Substitutions in a nanobody directed at a Holliday junction resolvase

The starting design is a nanobody that meets its target, a Holliday junction resolvase from Acidithiobacillus, with both its framework and its CDR loops. Its structures and every binding effect described here come from computation, with nothing measured.

Target sequence: MSGRRSRNKGSRAERELFGLLADRLGQVVTRNLSQTRDAGCDSLSVPGFAIECKRVETTFQNAWMRQAVEATHSGHEIPVVFYRQSHHPWRAAFRCSDLLNHQAYTGLAHLDLDDAATFMRERVAPC

Starting nanobody: QVQLQESGGGLVQAGGSLRLSCAASGRDFSRYTVGWFRQAPGTEREFVAAITLRGGSTYYADSVKGRFTISIDKAKNTVYLQMNSLKPEDTAVYYCAAGTTYSGGKQEQYWGQGTQVTVSS

Predicted complex (target, then binder):
């Protein structure tokens, strides 16, 4: 019962975020949404990323990134925390090690939605 | 071995501009991601901006986006950080770093010595 109430608020925030991501990621996200068509926006998937979504009144909490790291299913998934406070735009936190492709970089990079989408698009595209 | 040399720091009034440079010697930056970080006293080092040299994509901390521009001159093997509309809270030692991971898993990372940027109100 408790998970349902939290889920309902999180589901609306997730749908808002996924719509904004779909607008920026274009064909990659659209193809994934087509494969999940019965679920609408609830199951948006970006290959290679484990997305956490926080809609909160507080400032960014490092525990959110730890949760995202724990939620990854493989060593190839990059955890990302999208977060938004009321009256502020969405932002995304990435580990600097993932963003800069080297494990020795520490800390988090806090990007706006456009830069986050650029990184995600580059990471999904074949090289 | 790659050596990174930062330059361009200094004292500037709020609203002013500075351009930092990160010149590499030894090997070119062609497969490196180059980033700028900064650290004020009593704080953790924080990400400022990065450029991927393979794809040319740029990323900025949300606190500096719109004011700072990262770029590269590949012929000079030099990465720049143009800092405009500077604020006192931009005061820090700025570090350039370059890193890459080779296909065999071998990793390389290099840091410059840092350059002081001081923004007076």
């Amino acid at each position: 019962m408790s998970g349902r109430r939290s889920r309902n608020k999180g589901s609306r925030a997730e749908r808002e975020l996924f719509g904004l991501l779909a607008d920026r990621l274009g064909q990659v996200v659209t193809r994934n949404l087509s494969q999940t068509r019965d679920a609408g926006c609830d199951s948006l998937s970006v290959p290679g990323f484990a997305i956490e979504c926080k809609r909160v009144e507080t400032t960014f909490q490092n525990a959110w990134m730890r949760q995202a790291v724990e939620a990854t299913h493989s060593g190839h998934e990059i955890p990302v925390v999208f977060y938004r406070q009321s009256h502020h735009p969405w932002r995304a936190a990435f580990r600097c090690s993932d963003l800069l492709n080297h494990q020795a970089y520490t800390g988090l990079a806090h990007l706006d939605l456009d830069d986050a989408a650029t990184f995600m698009r580059e990471r999904v595209a074949p090289c | 071995q790659v050596q990174l040399q930062e330059s361009g720091g200094g004292l500037v009034q709020a609203g002013g501009s500075l351009r930092l440079s990160c010149a590499a010697s030894g090997r070119d930056f062609s497969r490196y991601t180059v980033g700028w970080f900064r650290q004020a006293p009593g704080t953790e080092r924080e990400f400022v901006a990065a450029i991927t040299l393979r794809g040319g994509s740029t990323y900025y901390a949300d606190s500096v986006k719109g004011r700072f521009t990262i770029s590269i001159d590949k012929a000079k093997n030099t990465v720049y950080l143009q800092m405009n509309s500077l604020k006192p809270e931009d005061t820090a030692v700025y570090y350039c770093a370059a890193g890459t991971t080779y296909s065999g898993g071998k990793q390389e990372q290099y840091w410059g010595q840092g350059t002081q940027v001081t923004v007076s109100s």

Residues are numbered sequentially along each chain, without antibody conventions. The binder's framework residues Phe37 and Phe47 cover a hydrophobic patch that includes the target's Leu99 and Leu100, while its Asp62 and Lys65 form salt bridges. CDR2 faces the target helix carrying Thr118 and Glu122, and CDR3 follows the target loop from Asn101 to Tyr105. Each round alters the parent sequence, meaning the best design so far.

1. What does S57M do in the binder's CDR2? Result: predicted binding is about unchanged, and the parent sequence stays. Ser57 hydrogen-bonds to the target's Glu122, whereas methionine only rests against it. The binder's Tyr59 also loses its bond to Glu122, and its Asp62 gains contact with the target's Leu111. The new packing may offset the lost polar interactions.

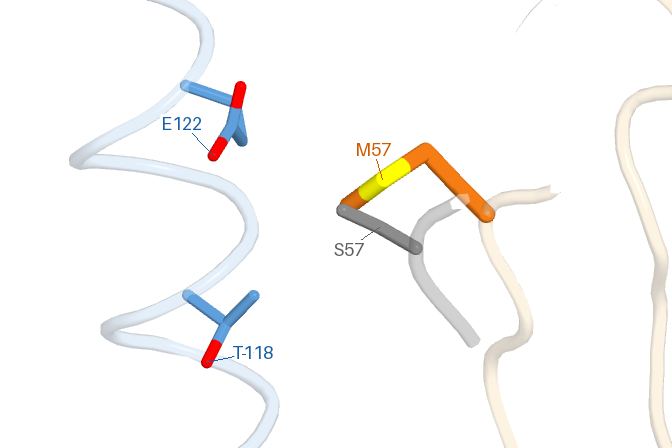
S57M beside the target's Thr118 and Glu122, with the old side chain gray, the new one orange and target residues blue. In every panel, a dashed line is a polar contact in that particular model; the text counts only contacts that most of the models share.

2. How does G99Y fare in CDR3? Result: the variant is predicted to bind far more weakly and is dropped. The binder's Gly99 hydrogen-bonds through its backbone to the target's Tyr105. With tyrosine there, no reliable arrangement of the complex emerges, plausibly because the ring needs more room than the target loop allows.

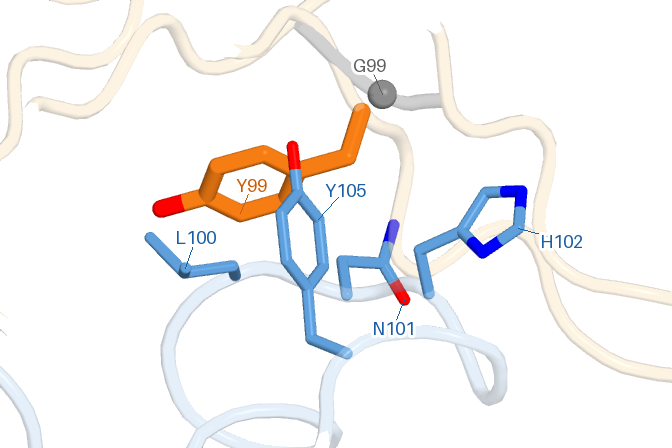
G99Y laid onto the parent's pose, with the target's Leu100, Asn101, His102 and Tyr105.

3. What happens with A97S, at the base of CDR3? Result: this design is predicted to bind more tightly and becomes the parent sequence. Ala97 touches the target's Tyr105, and serine keeps that contact while adding a hydrogen bond to it. A hydroxyl adds little bulk, and its bond apparently outweighs the contact lost between the binder's Gln109 and the target's Ala104.

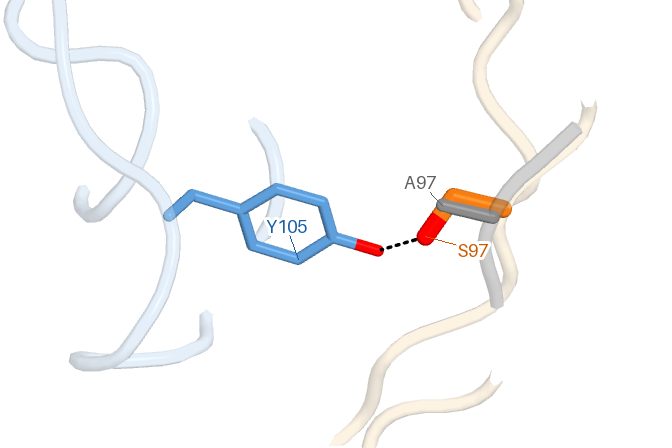
A97S next to the target's Tyr105.

4. What follows from Q107K, further along CDR3? Result: it is predicted to bind more weakly, so glutamine stays. Gln107 lies against the target's His102 and Gln103, but lysine retains only Gln103. The binder's Thr101 also loses its hydrogen bond to the backbone of the target's Asn101. The longer, charged side chain seems to fit this loop less closely.

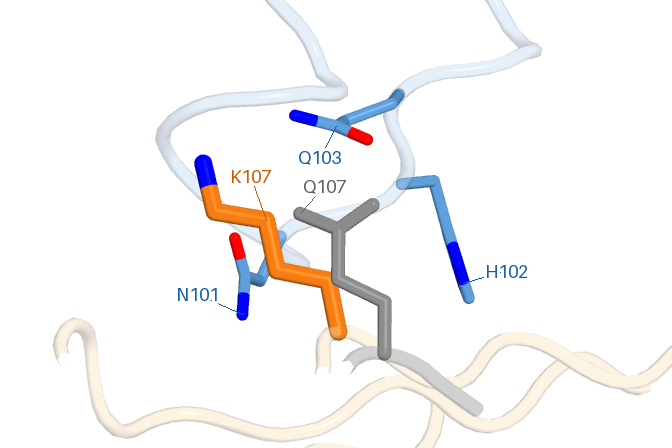
Q107K with the target's Asn101, His102 and Gln103.

5. How does the design respond to G99K? Result: much weaker binding is predicted, and the substitution is discarded. In the current parent, the binder's Gly99 only grazes the target's Leu100 and Tyr105. The lysine variant cannot be placed with confidence, perhaps because a long side chain and its charge are hard to accommodate beside those residues.

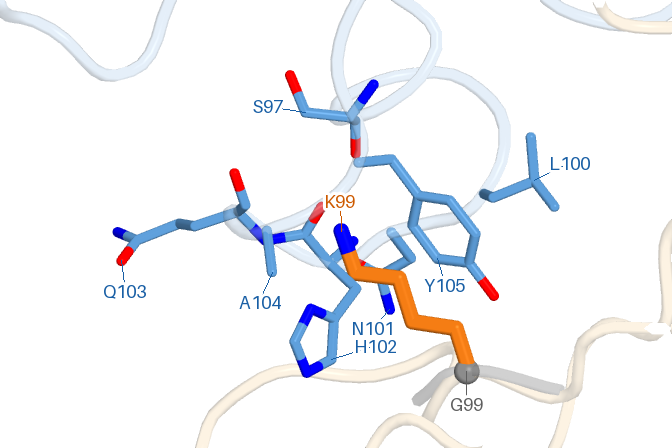
G99K laid onto the parent's pose, with the target's Ser97 and Leu100 through Tyr105.

6. And G99I, at the same position? Result: it is predicted to bind far more weakly, and glycine remains. Isoleucine does lean on the target's His102 and Tyr105. However, the binder's Thr33 loses the target's Leu100, its Thr101 loses the bond to Asn101, and its Gln107 loses Gln103. A side chain branched close to the backbone may gain its own contacts by displacing its neighbors.

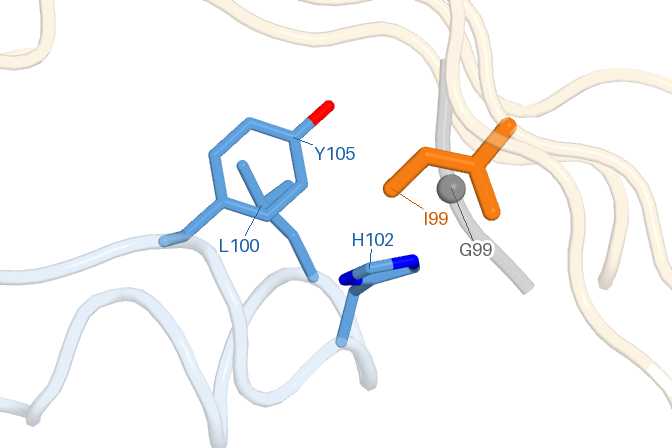
G99I among the target's Leu100, His102 and Tyr105.

7. What is the effect of Y59E in CDR2? Result: the variant is predicted to bind much more weakly and is set aside. The binder's Tyr59 nestles against the target's Leu99, Thr118 and Phe119 and hydrogen-bonds to Glu122. Glutamate yields no trustworthy model of the complex. It removes the ring and would bring negative charge near the target's Asp115 and Glu122, and either change could be costly.

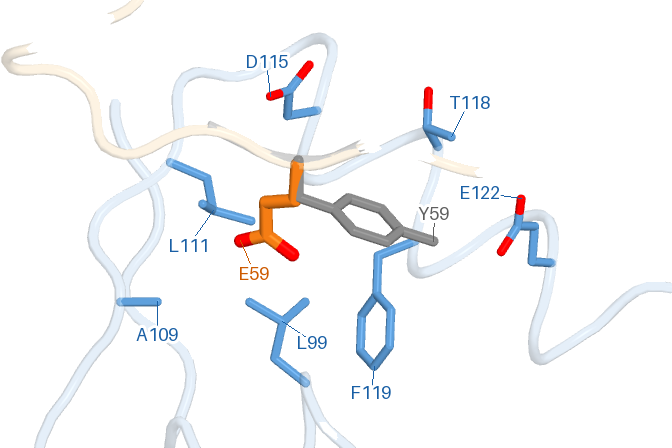
Y59E laid onto the parent's pose, with the target's Leu99, Ala109, Leu111, Asp115, Thr118, Phe119 and Glu122.

8. What about Y59T? Result: predicted binding is again far weaker, so tyrosine is kept. The binder's placement is uncertain here too. Threonine is uncharged and has a hydroxyl, but is probably too short to cover the target's Leu99 and Phe119 or reach Glu122. Both replacements thus point to the ring and its reach as important.

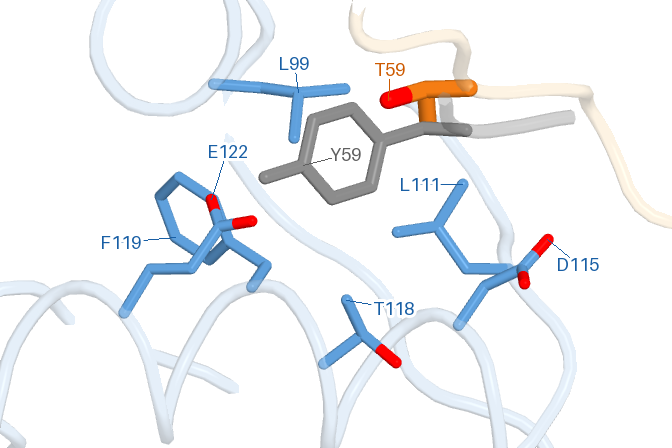
Y59T with the target's Leu99, Leu111, Asp115, Thr118, Phe119 and Glu122.

9. Where does S57L lead? Result: this variant is predicted to bind far more weakly and is not retained. Leucine trades serine's hydrogen bond to the target's Glu122 for nonpolar contact with Thr118 and Glu122. Methionine also gives up that bond, with no predicted penalty, so the contacts alone do not explain the drop. Branched leucine may adapt less easily than flexible methionine.

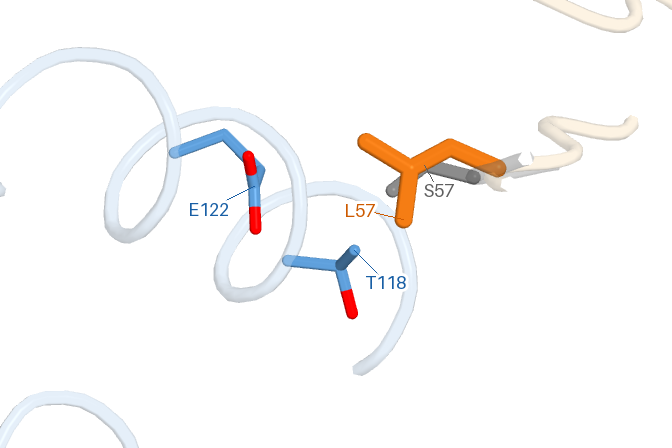
S57L beside the target's Thr118 and Glu122.

10. How does Q107L compare with the parent? Result: it is predicted to bind more weakly, leaving the parent sequence unchanged. Leucine holds the target's His102 but loses Gln103, the reverse of lysine, and the binder's Thr101 again loses its bond to the target's Asn101. Glutamine's length and neutral amide may suit this polar stretch better than either replacement.

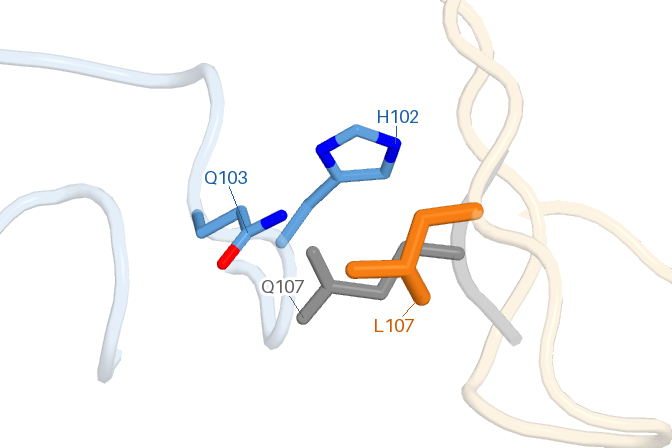
Q107L with the target's His102 and Gln103.

11. What does G99N bring to CDR3? Result: tighter binding is predicted, and asparagine joins Ser97 in the parent sequence. Where glycine makes only glancing contact, asparagine sits against the target's His102 and Tyr105 and hydrogen-bonds to Tyr105 and the Leu100 backbone. Its compact amide seems to fit the space and find partners there. The binder's Thr101 loses its bond to the target's Asn101, so that bond appears dispensable.

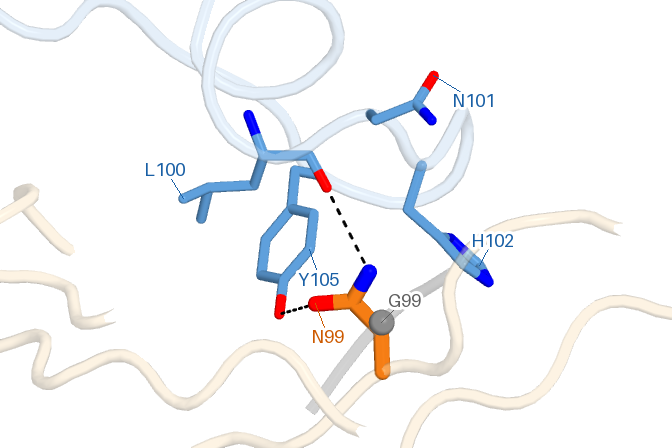
G99N with the target's Leu100, Asn101, His102 and Tyr105.

12. What comes of S97D? Result: the design is predicted to bind much more weakly, and serine stays. Aspartate preserves serine's contact and hydrogen bond with the target's Tyr105, while the binder's Phe47 gains the target's Leu100 and loses Cys96. These small shifts hardly account for the outcome. One possible cause is the cost of burying a charge where neutral alanine and serine both fit.

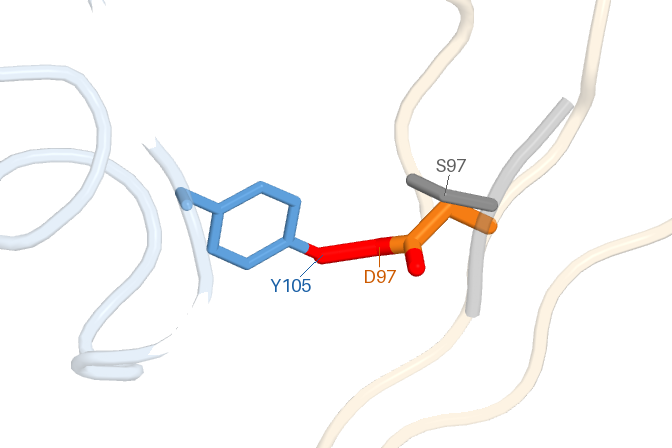
S97D next to the target's Tyr105.

13. How does N99Y behave in this parent? Result: it is predicted to bind far more weakly and is rejected. Asparagine's hydrogen bonds to the target's Leu100 and Tyr105 give way to a complex with no dependable geometry. This echoes round 2 and again suggests too little room for a large ring.

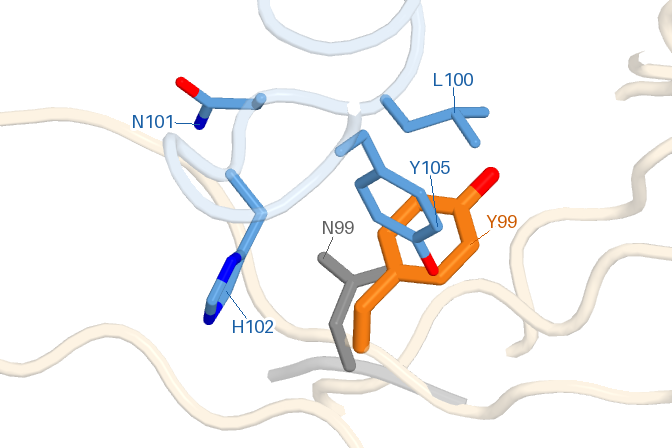
N99Y laid onto the parent's pose, with the target's Leu100, Asn101, His102 and Tyr105.

14. And what of N99A? Result: the prediction is weaker binding, so asparagine is retained. Alanine still touches the target's His102 and Tyr105 but loses the hydrogen bonds to Tyr105 and the Leu100 backbone. The comparison suggests that asparagine's amide contributes something beyond filling space.

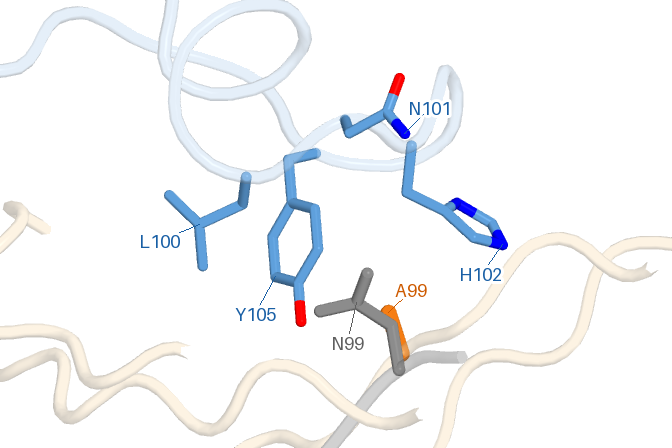
N99A with the target's Leu100, Asn101, His102 and Tyr105.

15. What does Q109F do near the end of CDR3? Result: the variant is predicted to bind more tightly and becomes the parent sequence. Gln109 contacts the target's His102 and Tyr105, and phenylalanine keeps both while also reaching Ala104. The binder's Phe47 and Ala50 gain contact with the target's Leu100. A flat, hydrophobic ring probably complements this loop's aromatic side chains better than glutamine does.

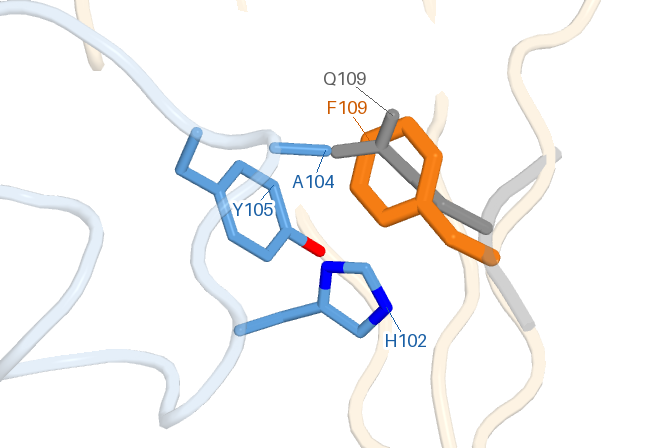
Q109F against the target's His102, Ala104 and Tyr105.

The best design overall carries A97S, G99N and Q109F. It is predicted to bind far more tightly than the starting nanobody, and its interface is modelled with confidence.

Final nanobody: QVQLQESGGGLVQAGGSLRLSCAASGRDFSRYTVGWFRQAPGTEREFVAAITLRGGSTYYADSVKGRFTISIDKAKNTVYLQMNSLKPEDTAVYYCSANTTYSGGKQEFYWGQGTQVTVSS

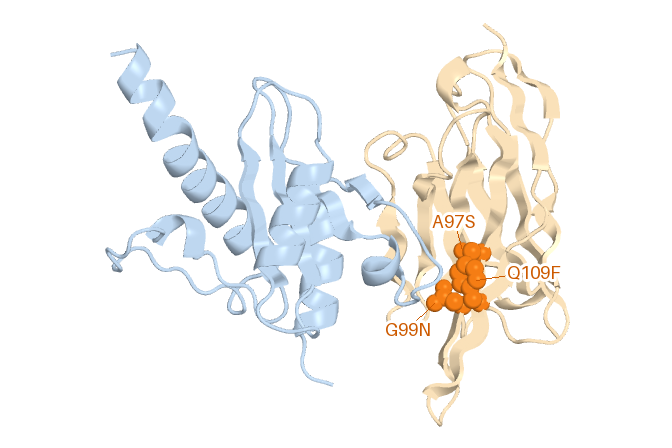
The whole final complex, with the target pale blue, the binder pale orange and the side chains that differ from the start as orange spheres.

What does this target want from a binder? Around its Tyr105 and His102, the predictions favor a small neutral hydroxyl at binder position 97, a compact amide at 99, glutamine at 107 and an aromatic ring at 109. Against its Leu99, Thr118, Phe119 and Glu122, they favor tyrosine at binder position 59, with serine or methionine at 57. The binder's Phe37, Phe47 and Trp111 supply further hydrophobic contact, its Asp62 pairs with the target's Arg91, and its Lys65 pairs with Asp112 and Asp115, although these positions go untested.

The predictions argue against a negative charge at binder position 97, tyrosine, lysine or isoleucine at 99, loss of the ring at 59, and leucine at 57. Less strongly, they disfavor alanine in place of Asn99 and lysine or leucine at 107.